The target is the phosphatase-like domain-containing beta-lactamase hydrolase-like protein from Alphaproteobacteria.

Target sequence: MKRTTIDSKLSVAGQPSLGEIEALGAEGVHLLINNRPDGEEPSQPGASAERAAAEAAGLRYLDLPVTGPTLTREAVERFHAAVEAAPGPVVAHCRSGTRSLTLWVIGEVLAGRLGRDEVAAYGARHGYDLSGAERWLDANAG

Starting minibinder sequence: STLERIEFLIEFFKEEGKEEYYKFFKKKYEEMRKNSENYSKEDFEHLLDQLIDNHFFEYGTPP

Structure prediction before any mutation:
């Protein structure tokens, strides 16, 4: 999968295979967060299979599925809390990493660590379109 | 091919009236095609995956 380092603790990634999940455990990743709802594509392993592979490899696993229409401030806060509480490296994935990075950046803006006007440049620096984060913030941050 | 899939989806979204949600991807795709020697197959695959990911984020469904 494509994996992009965001900061010293967090990376975002596209959909890993079960073998790639085992490799994350072997390299010492502490937590895998799955932001991809089950059933988006036939080839998708699904959260149950991902969890089994992660736990067999000593990797903690959080299933936190995201679509923008259902995204709440609470879900953003749960994502941030999980990353912050982890004692080691965290990988968060969806299909491409975009939804995972969207969650992270929304939380950074809500906490005041990133300006709303900085979101597009932040995404571009990492190779991501965060226009979904911008639209969500405009509709929900008040 | 990946390029053909991107072009198909851009045209499909245009016909669906979804310009607001794909305009970044269209602009980026055009830049990448103009400068294609600077981009790998994987870069175009990532662009396609983002296009699909953003559709799931905006609409909750596949394109």
């Amino acid at each position: 999968m494509k994996r992009t380092t965001i900061d010293s603790k967090l990376s975002v990634a596209g959909q890993p295979s079960l073998g790639e999940i085992e490799a994350l455990g072997a390299e010492g990743v502490h937590l895998l967060i799955n932001n991809r709802p089950d059933g988006e594509e036939p080839s998708q392993p699904g959260a149950s299979a991902e969890r089994a592979a992660a736990e067999a490899a000593g990797l903690r696993y959080l299933d936190l599925p995201v679509t923008g229409p259902t995204l709440t401030r609470e879900a953003v806060e749960r994502f941030h809390a999980a990353v912050e509480a982890a004692p080691g490296p965290v990988v968060a994935h969806c299909r491409s990493g975009t939804r995972s990075l969207t969650l992270w950046v929304i939380g950074e803006v809500l906490a005041g660590r990133l300006g709303r006007d900085e979101v597009a440049a932040y995404g571009a620096r990492h190779g991501y379109d965060l226009s979904g984060a911008e639209r969500w913030l405009d509709a929900n941050a008040g | 091919s990946t390029l053909e899939r991107i072009e198909f989806l851009i045209e499909f979204f245009k016909e669906e009236g979804k310009e607001e949600y794909y305009k970044f991807f269209k602009k980026k795709y055009e830049e990448m095609r103009k400068n294609s020697e600077n981009y790998s197959k994987e870069d175009f695959e990532h662009l396609l995956d983002q296009l699909i990911d953003n559709h799931f984020f905006e609409y909750g469904t596949p394109p």

Every structure and outcome here is a computed prediction, not a measurement.

## Step 1: Gly60 to Val

Mutating binder Gly60 to Val is predicted to be harmful, so the starting sequence remains the working design. The glycine sits in a loop, grazing target Thr67 and Pro69, and with valine the binder cannot be placed reliably. The loop may need glycine's small size or backbone freedom.

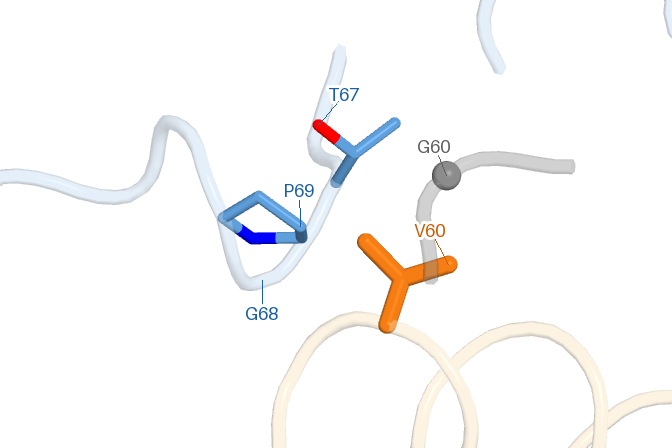
Gly60 to Val, laid onto the earlier pose by target Thr67, Gly68 and Pro69, with the old side chain gray, the new one orange and target residues blue. In every panel, a dashed line is a polar contact in that particular model; some don't hold up in repeat predictions, and the text doesn't count them.

## Step 2: Phe25 to Asn, Asn54 to Lys, Phe57 to Ser

Together, Phe25 to Asn, Asn54 to Lys and Phe57 to Ser come out behind in the prediction and are dropped. In the working design, Phe25 on helix 2 rests against target Asp129. On helix 3, Asn54 hydrogen-bonds to that aspartate, while Phe57 nestles among target Thr67, Gly68, Leu71, Arg99, Thr102 and Gly132. The variant has no dependable pose, and no single mutation can be blamed.

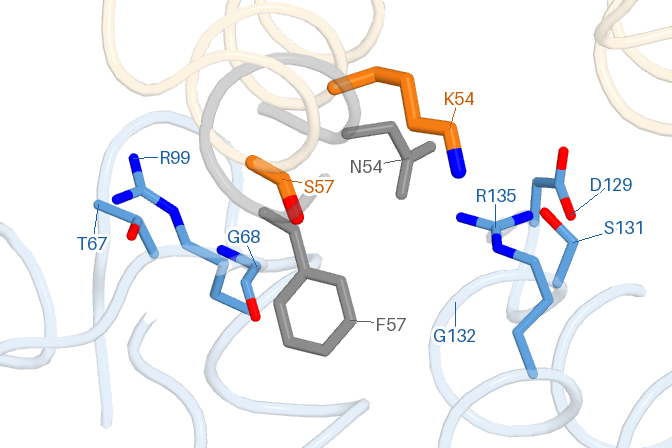
Phe57 to Ser and Asn54 to Lys, with target residues including Gly68, Arg99 and Asp129.

## Step 3: Phe57 to Lys

Phe57 to Lys alone falls far behind in the prediction and is discarded. Besides its packing, Phe57 makes a backbone-to-backbone hydrogen bond with target Gly68, whereas lysine yields no trustworthy complex. A flexible, positive chain probably replaces a ring poorly so close to target Arg99.

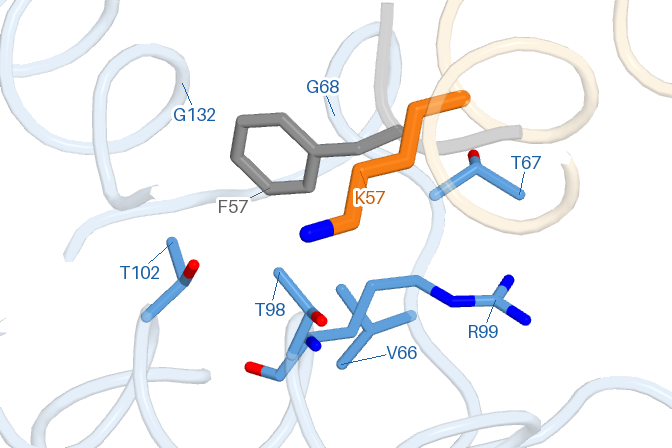
Phe57 to Lys, laid onto the earlier pose near target Gly68, Arg99, Thr102 and Gly132.

## Step 4: Glu20 to Lys, Phe56 to Ile, Phe57 to His

Together, Glu20 to Lys, Phe56 to Ile and Phe57 to His come out far ahead in the prediction and enter the working design. On binder helix 2, Glu20 only brushes target Arg135, while Lys20 forms a salt bridge with target Glu134. On helix 3, Ile56 keeps the contact with target Arg99 and trades target Glu40 for Thr67.

Binder His57 packs less widely than phenylalanine, against target Gly68 and Gly132, but hydrogen-bonds to the Gly132 backbone. Elsewhere, binder Tyr21 gains contact with target Asp129 and Ser131, and binder His46 shifts from target Tyr128 to Ser96. The new polar pairings may contribute, but the credit belongs to the set.

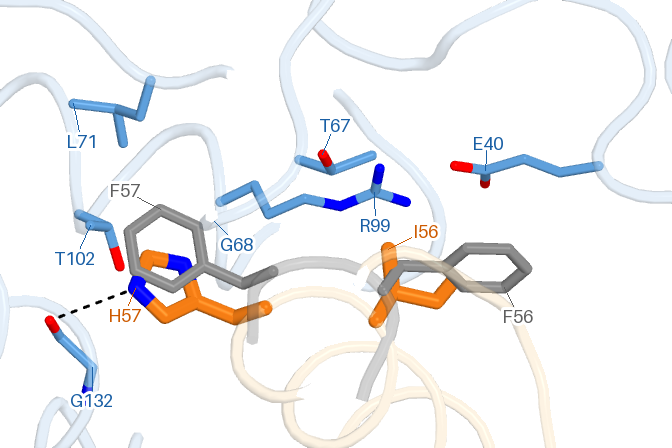
Phe57 to His and Phe56 to Ile, with target residues including Thr67, Gly68, Arg99 and Gly132.

## Step 5: Gly60 to Gln

Gly60 to Gln is predicted to be very harmful, and glycine stays. Its light touch on target Thr67 and Pro69 gives way to an uncertain pose. Polar glutamine fails as nonpolar valine does, which suggests a problem of space or loop shape.

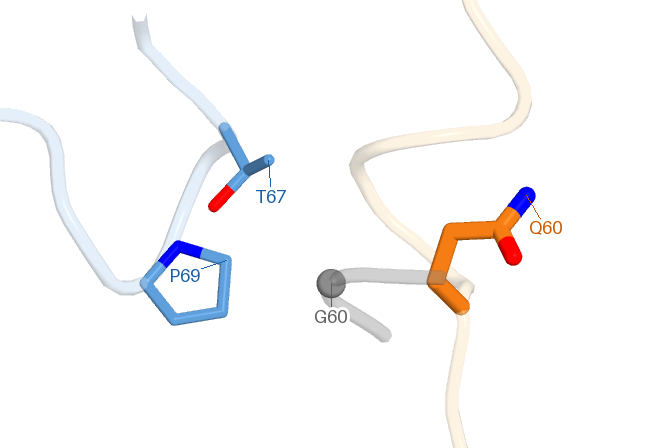
Gly60 to Gln, laid onto the earlier pose beside target Thr67 and Pro69.

## Step 6: Phe24 to Leu

With Phe24 to Leu, the binder lands far behind in the prediction, so the ring is retained. From helix 2, Phe24 lies against target Ala124, Tyr128 and Asp129, while leucine scarcely reaches Asp129 and Ser131. Binder Gln50 also loses target Ser96, although binder Tyr21 gains target Arg135. Hydrophobicity alone seems insufficient without the ring's breadth.

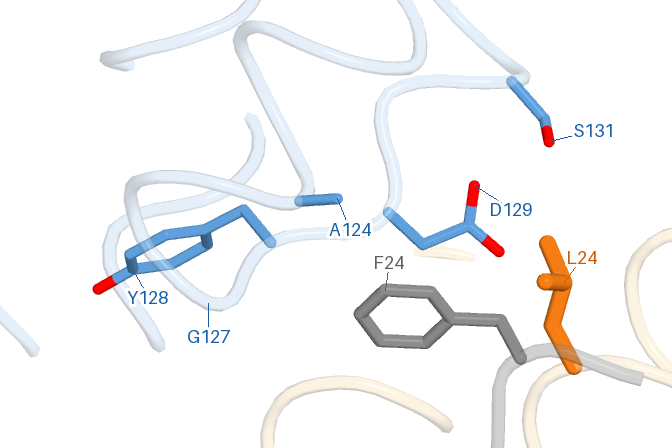
Phe24 to Leu, with target residues including Ala124, Tyr128 and Asp129.

## Step 7: Asn38 to Lys

Asn38 to Lys is predicted to be helpful and joins the working design. Neither side chain at this loop position touches the target consistently. A backbone hydrogen bond appears between binder His57 and target Gly68, but the contacts do not explain how the mutation helps.

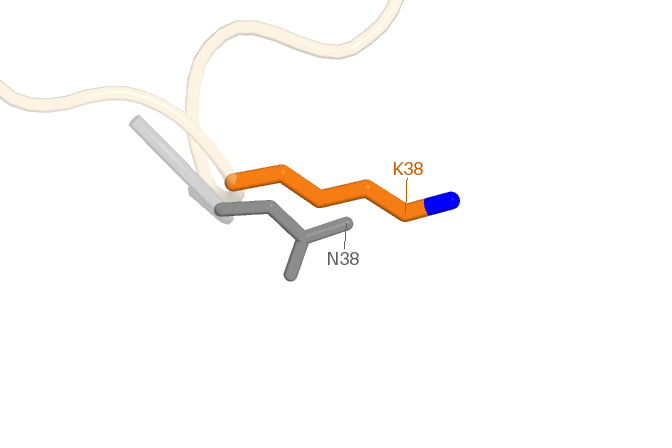
Asn38 to Lys, with no target residue near enough to draw.

## Step 8: Lys20 to Glu, Asn54 to Val, Ile56 to Tyr

Combining Lys20 to Glu, Asn54 to Val and Ile56 to Tyr puts the binder behind in the prediction, and none is kept. Binder position 20 switches its salt bridge from target Glu134 to Arg135, and position 54 loses a faint contact with target Asp129. Binder Tyr56 adds hydrogen bonds to the backbones of target Glu40 and Gly68 but leaves Thr67, while binder Pro62 loses target Glu40. Extra hydrogen bonds do not guarantee improvement, though the individual effects cannot be separated here.

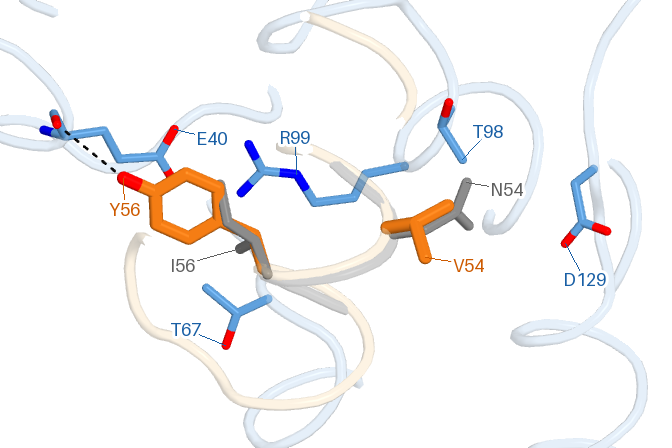
Ile56 to Tyr and Asn54 to Val, with target Glu40, Thr67, Thr98, Arg99 and Asp129.

## Step 9: Asp53 to Ser

Changing Asp53 to Ser is predicted to do great harm, so aspartate remains. From helix 3, Asp53 fits against target Arg95, Ser96 and Thr98, hydrogen-bonds to the latter two and forms a salt bridge with target Arg99. The serine variant finds no convincing pose. Shorter and uncharged, serine probably cannot sustain this network.

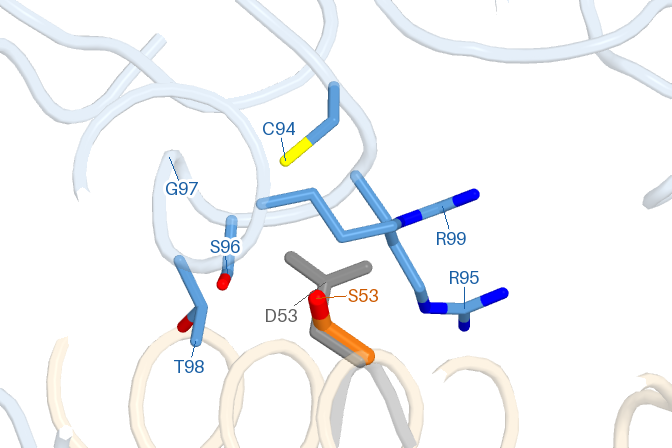
Asp53 to Ser, laid onto the earlier pose against target Cys94 through Arg99.

## Step 10: Ile56 to Val

Ile56 to Val is predicted to be harmless but no better, and the working design keeps isoleucine. Valine still meets target Thr67 and Arg99 but no longer Glu40, suggesting that this last contact matters little at position 56.

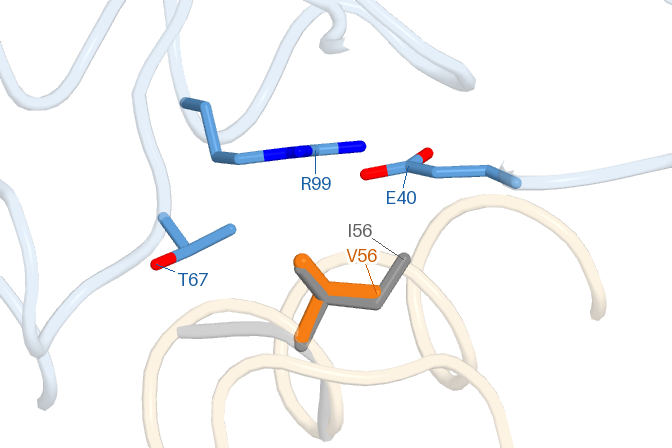
Ile56 to Val, with target Glu40, Thr67 and Arg99.

## Step 11: Ile52 to Pro

The Ile52 to Pro variant comes out far behind in the prediction and is set aside. Binder Ile52 leans on target Arg95, and with proline no reliable pose emerges. Proline lacks the backbone NH used in helical hydrogen bonding, so it may distort helix 3 right beside Asp53.

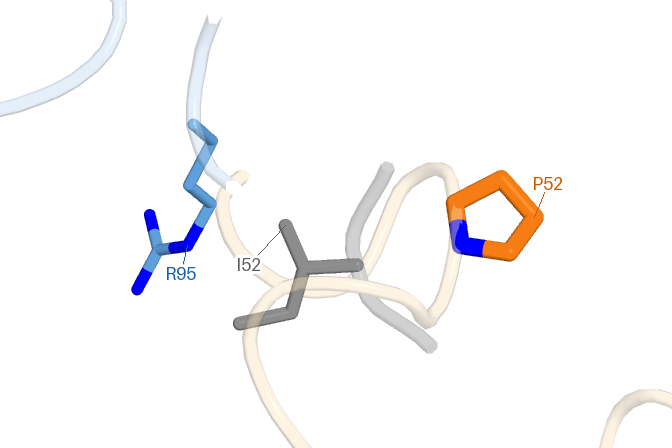
Ile52 to Pro, laid onto the earlier pose next to target Arg95.

## Step 12: Lys18 to Phe

Lys18 to Phe moves the binder ahead in the prediction and is carried forward. The lysine, in a binder loop, holds a positive charge near target Arg135, whereas phenylalanine packs against that arginine. The gain plausibly reflects less repulsion plus an aromatic surface, a common partner for arginine.

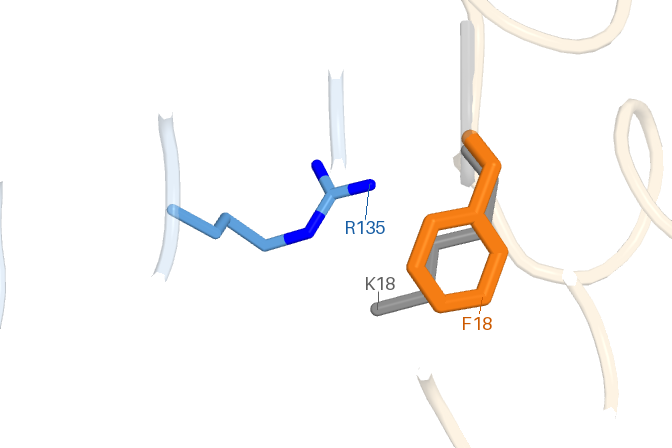
Lys18 to Phe, with target Arg135.

## Step 13: Pro62 to Lys

Pro62 to Lys comes out about level in the prediction and is not adopted. Near the binder's C-terminus, proline rests on target Glu40. Lysine instead hydrogen-bonds to that residue's backbone and forms a salt bridge with target Glu41. The cost of ordering a flexible tail may offset these interactions.

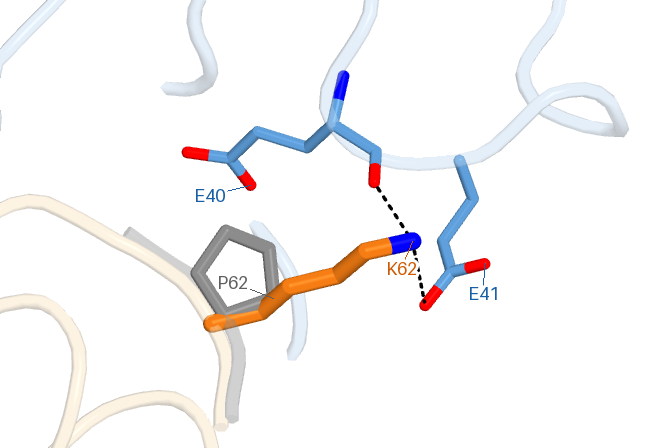
Pro62 to Lys, with target Glu40 and Glu41.

## Step 14: Phe18 to Gln

Phe18 to Gln is predicted to be strongly harmful, so phenylalanine stays. Glutamine replaces the packing against target Arg135 with a hydrogen bond, and binder Pro62 loses target Glu40. Because glutamine is also neutral, the ring probably offers more than the removal of lysine's charge.

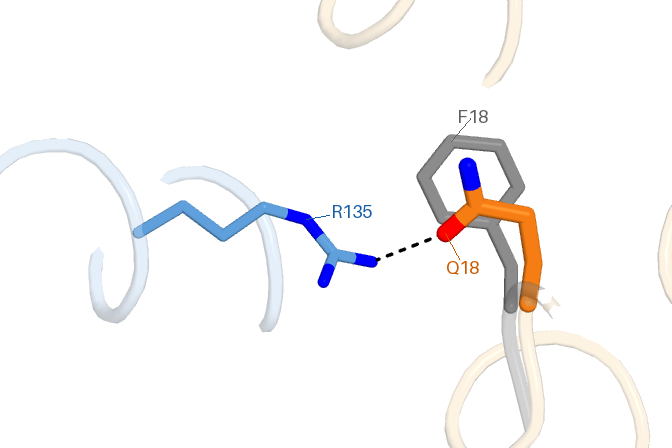
Phe18 to Gln, with target Arg135.

## Step 15: Gln50 to Phe

The prediction places Gln50 to Phe far behind, leaving the working design unchanged. On helix 3, both side chains contact target Ser96 and Tyr128, but phenylalanine, while reaching target Lys2, gives up a hydrogen bond to the target Gly127 backbone. Binder Phe24 also loses target Ala124, and binder His46 and Asp49 lose target Ser96. The ring seems to remove a polar anchor and crowd its neighbors.

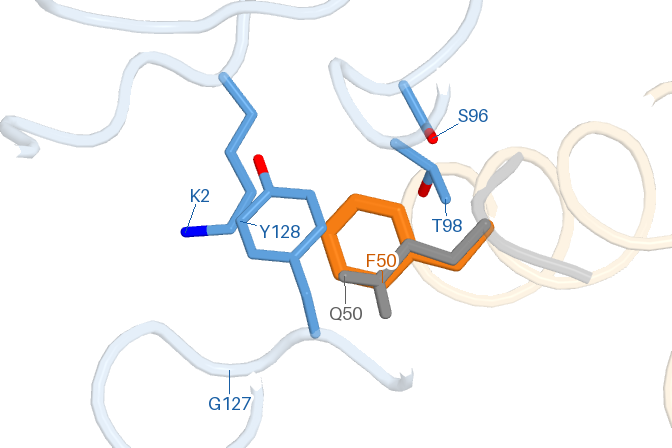
Gln50 to Phe, with target Lys2, Ser96, Thr98, Gly127 and Tyr128.

## Step 16: Gly60 to Ser

Gly60 to Ser comes out behind in the prediction and is not kept. Serine packs against target Thr67 and Pro69 and hydrogen-bonds to Thr67, but binder Pro62 loses target Glu40. With valine and glutamine also unfavorable, the loop likely depends on a conformation that suits glycine.

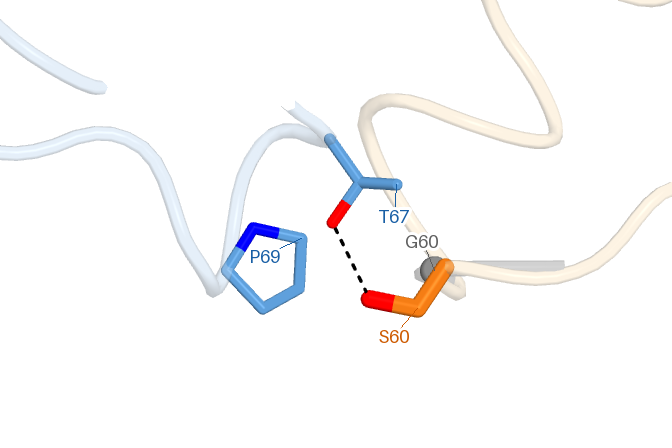
Gly60 to Ser, with target Thr67 and Pro69.

## What the target wants

The best design of the series is the working design from step 12, far ahead of the start in the prediction and with a confidently modelled interface. It carries Lys18 to Phe, Glu20 to Lys, Asn38 to Lys, Phe56 to Ile and Phe57 to His.

Final sequence: STLERIEFLIEFFKEEGFEKYYKFFKKKYEEMRKNSEKYSKEDFEHLLDQLIDNHIHEYGTPP

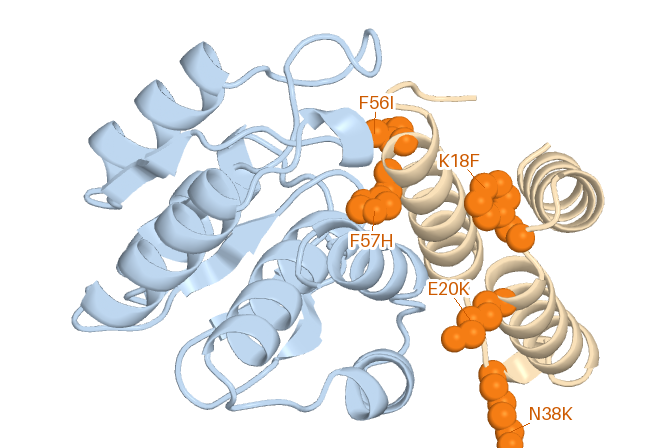
The whole final complex, with the target pale blue, the binder pale orange and side chains that differ from the start as orange spheres.

The predictions favor an unbroken binder helix 3 with well-placed polar groups: aspartate at 53 for target Ser96 and Arg99, and glutamine at 50 for the target Gly127 backbone. They also favor aromatic rings at binder position 24, against target Ala124, Tyr128 and Asp129, and at 18, against target Arg135. Binder Lys20, Ile56 and His57 are favored as a group, with valine serving about as well at 56. Binder Lys38 is favored for reasons the contacts leave open.

The predictions argue against proline at binder position 52, lysine at 57, a bulky ring at 50, smaller side chains at 24 or 53, and replacing Gly60. An added hydrogen bond or salt bridge is not enough by itself, and has to be weighed against the packing it displaces.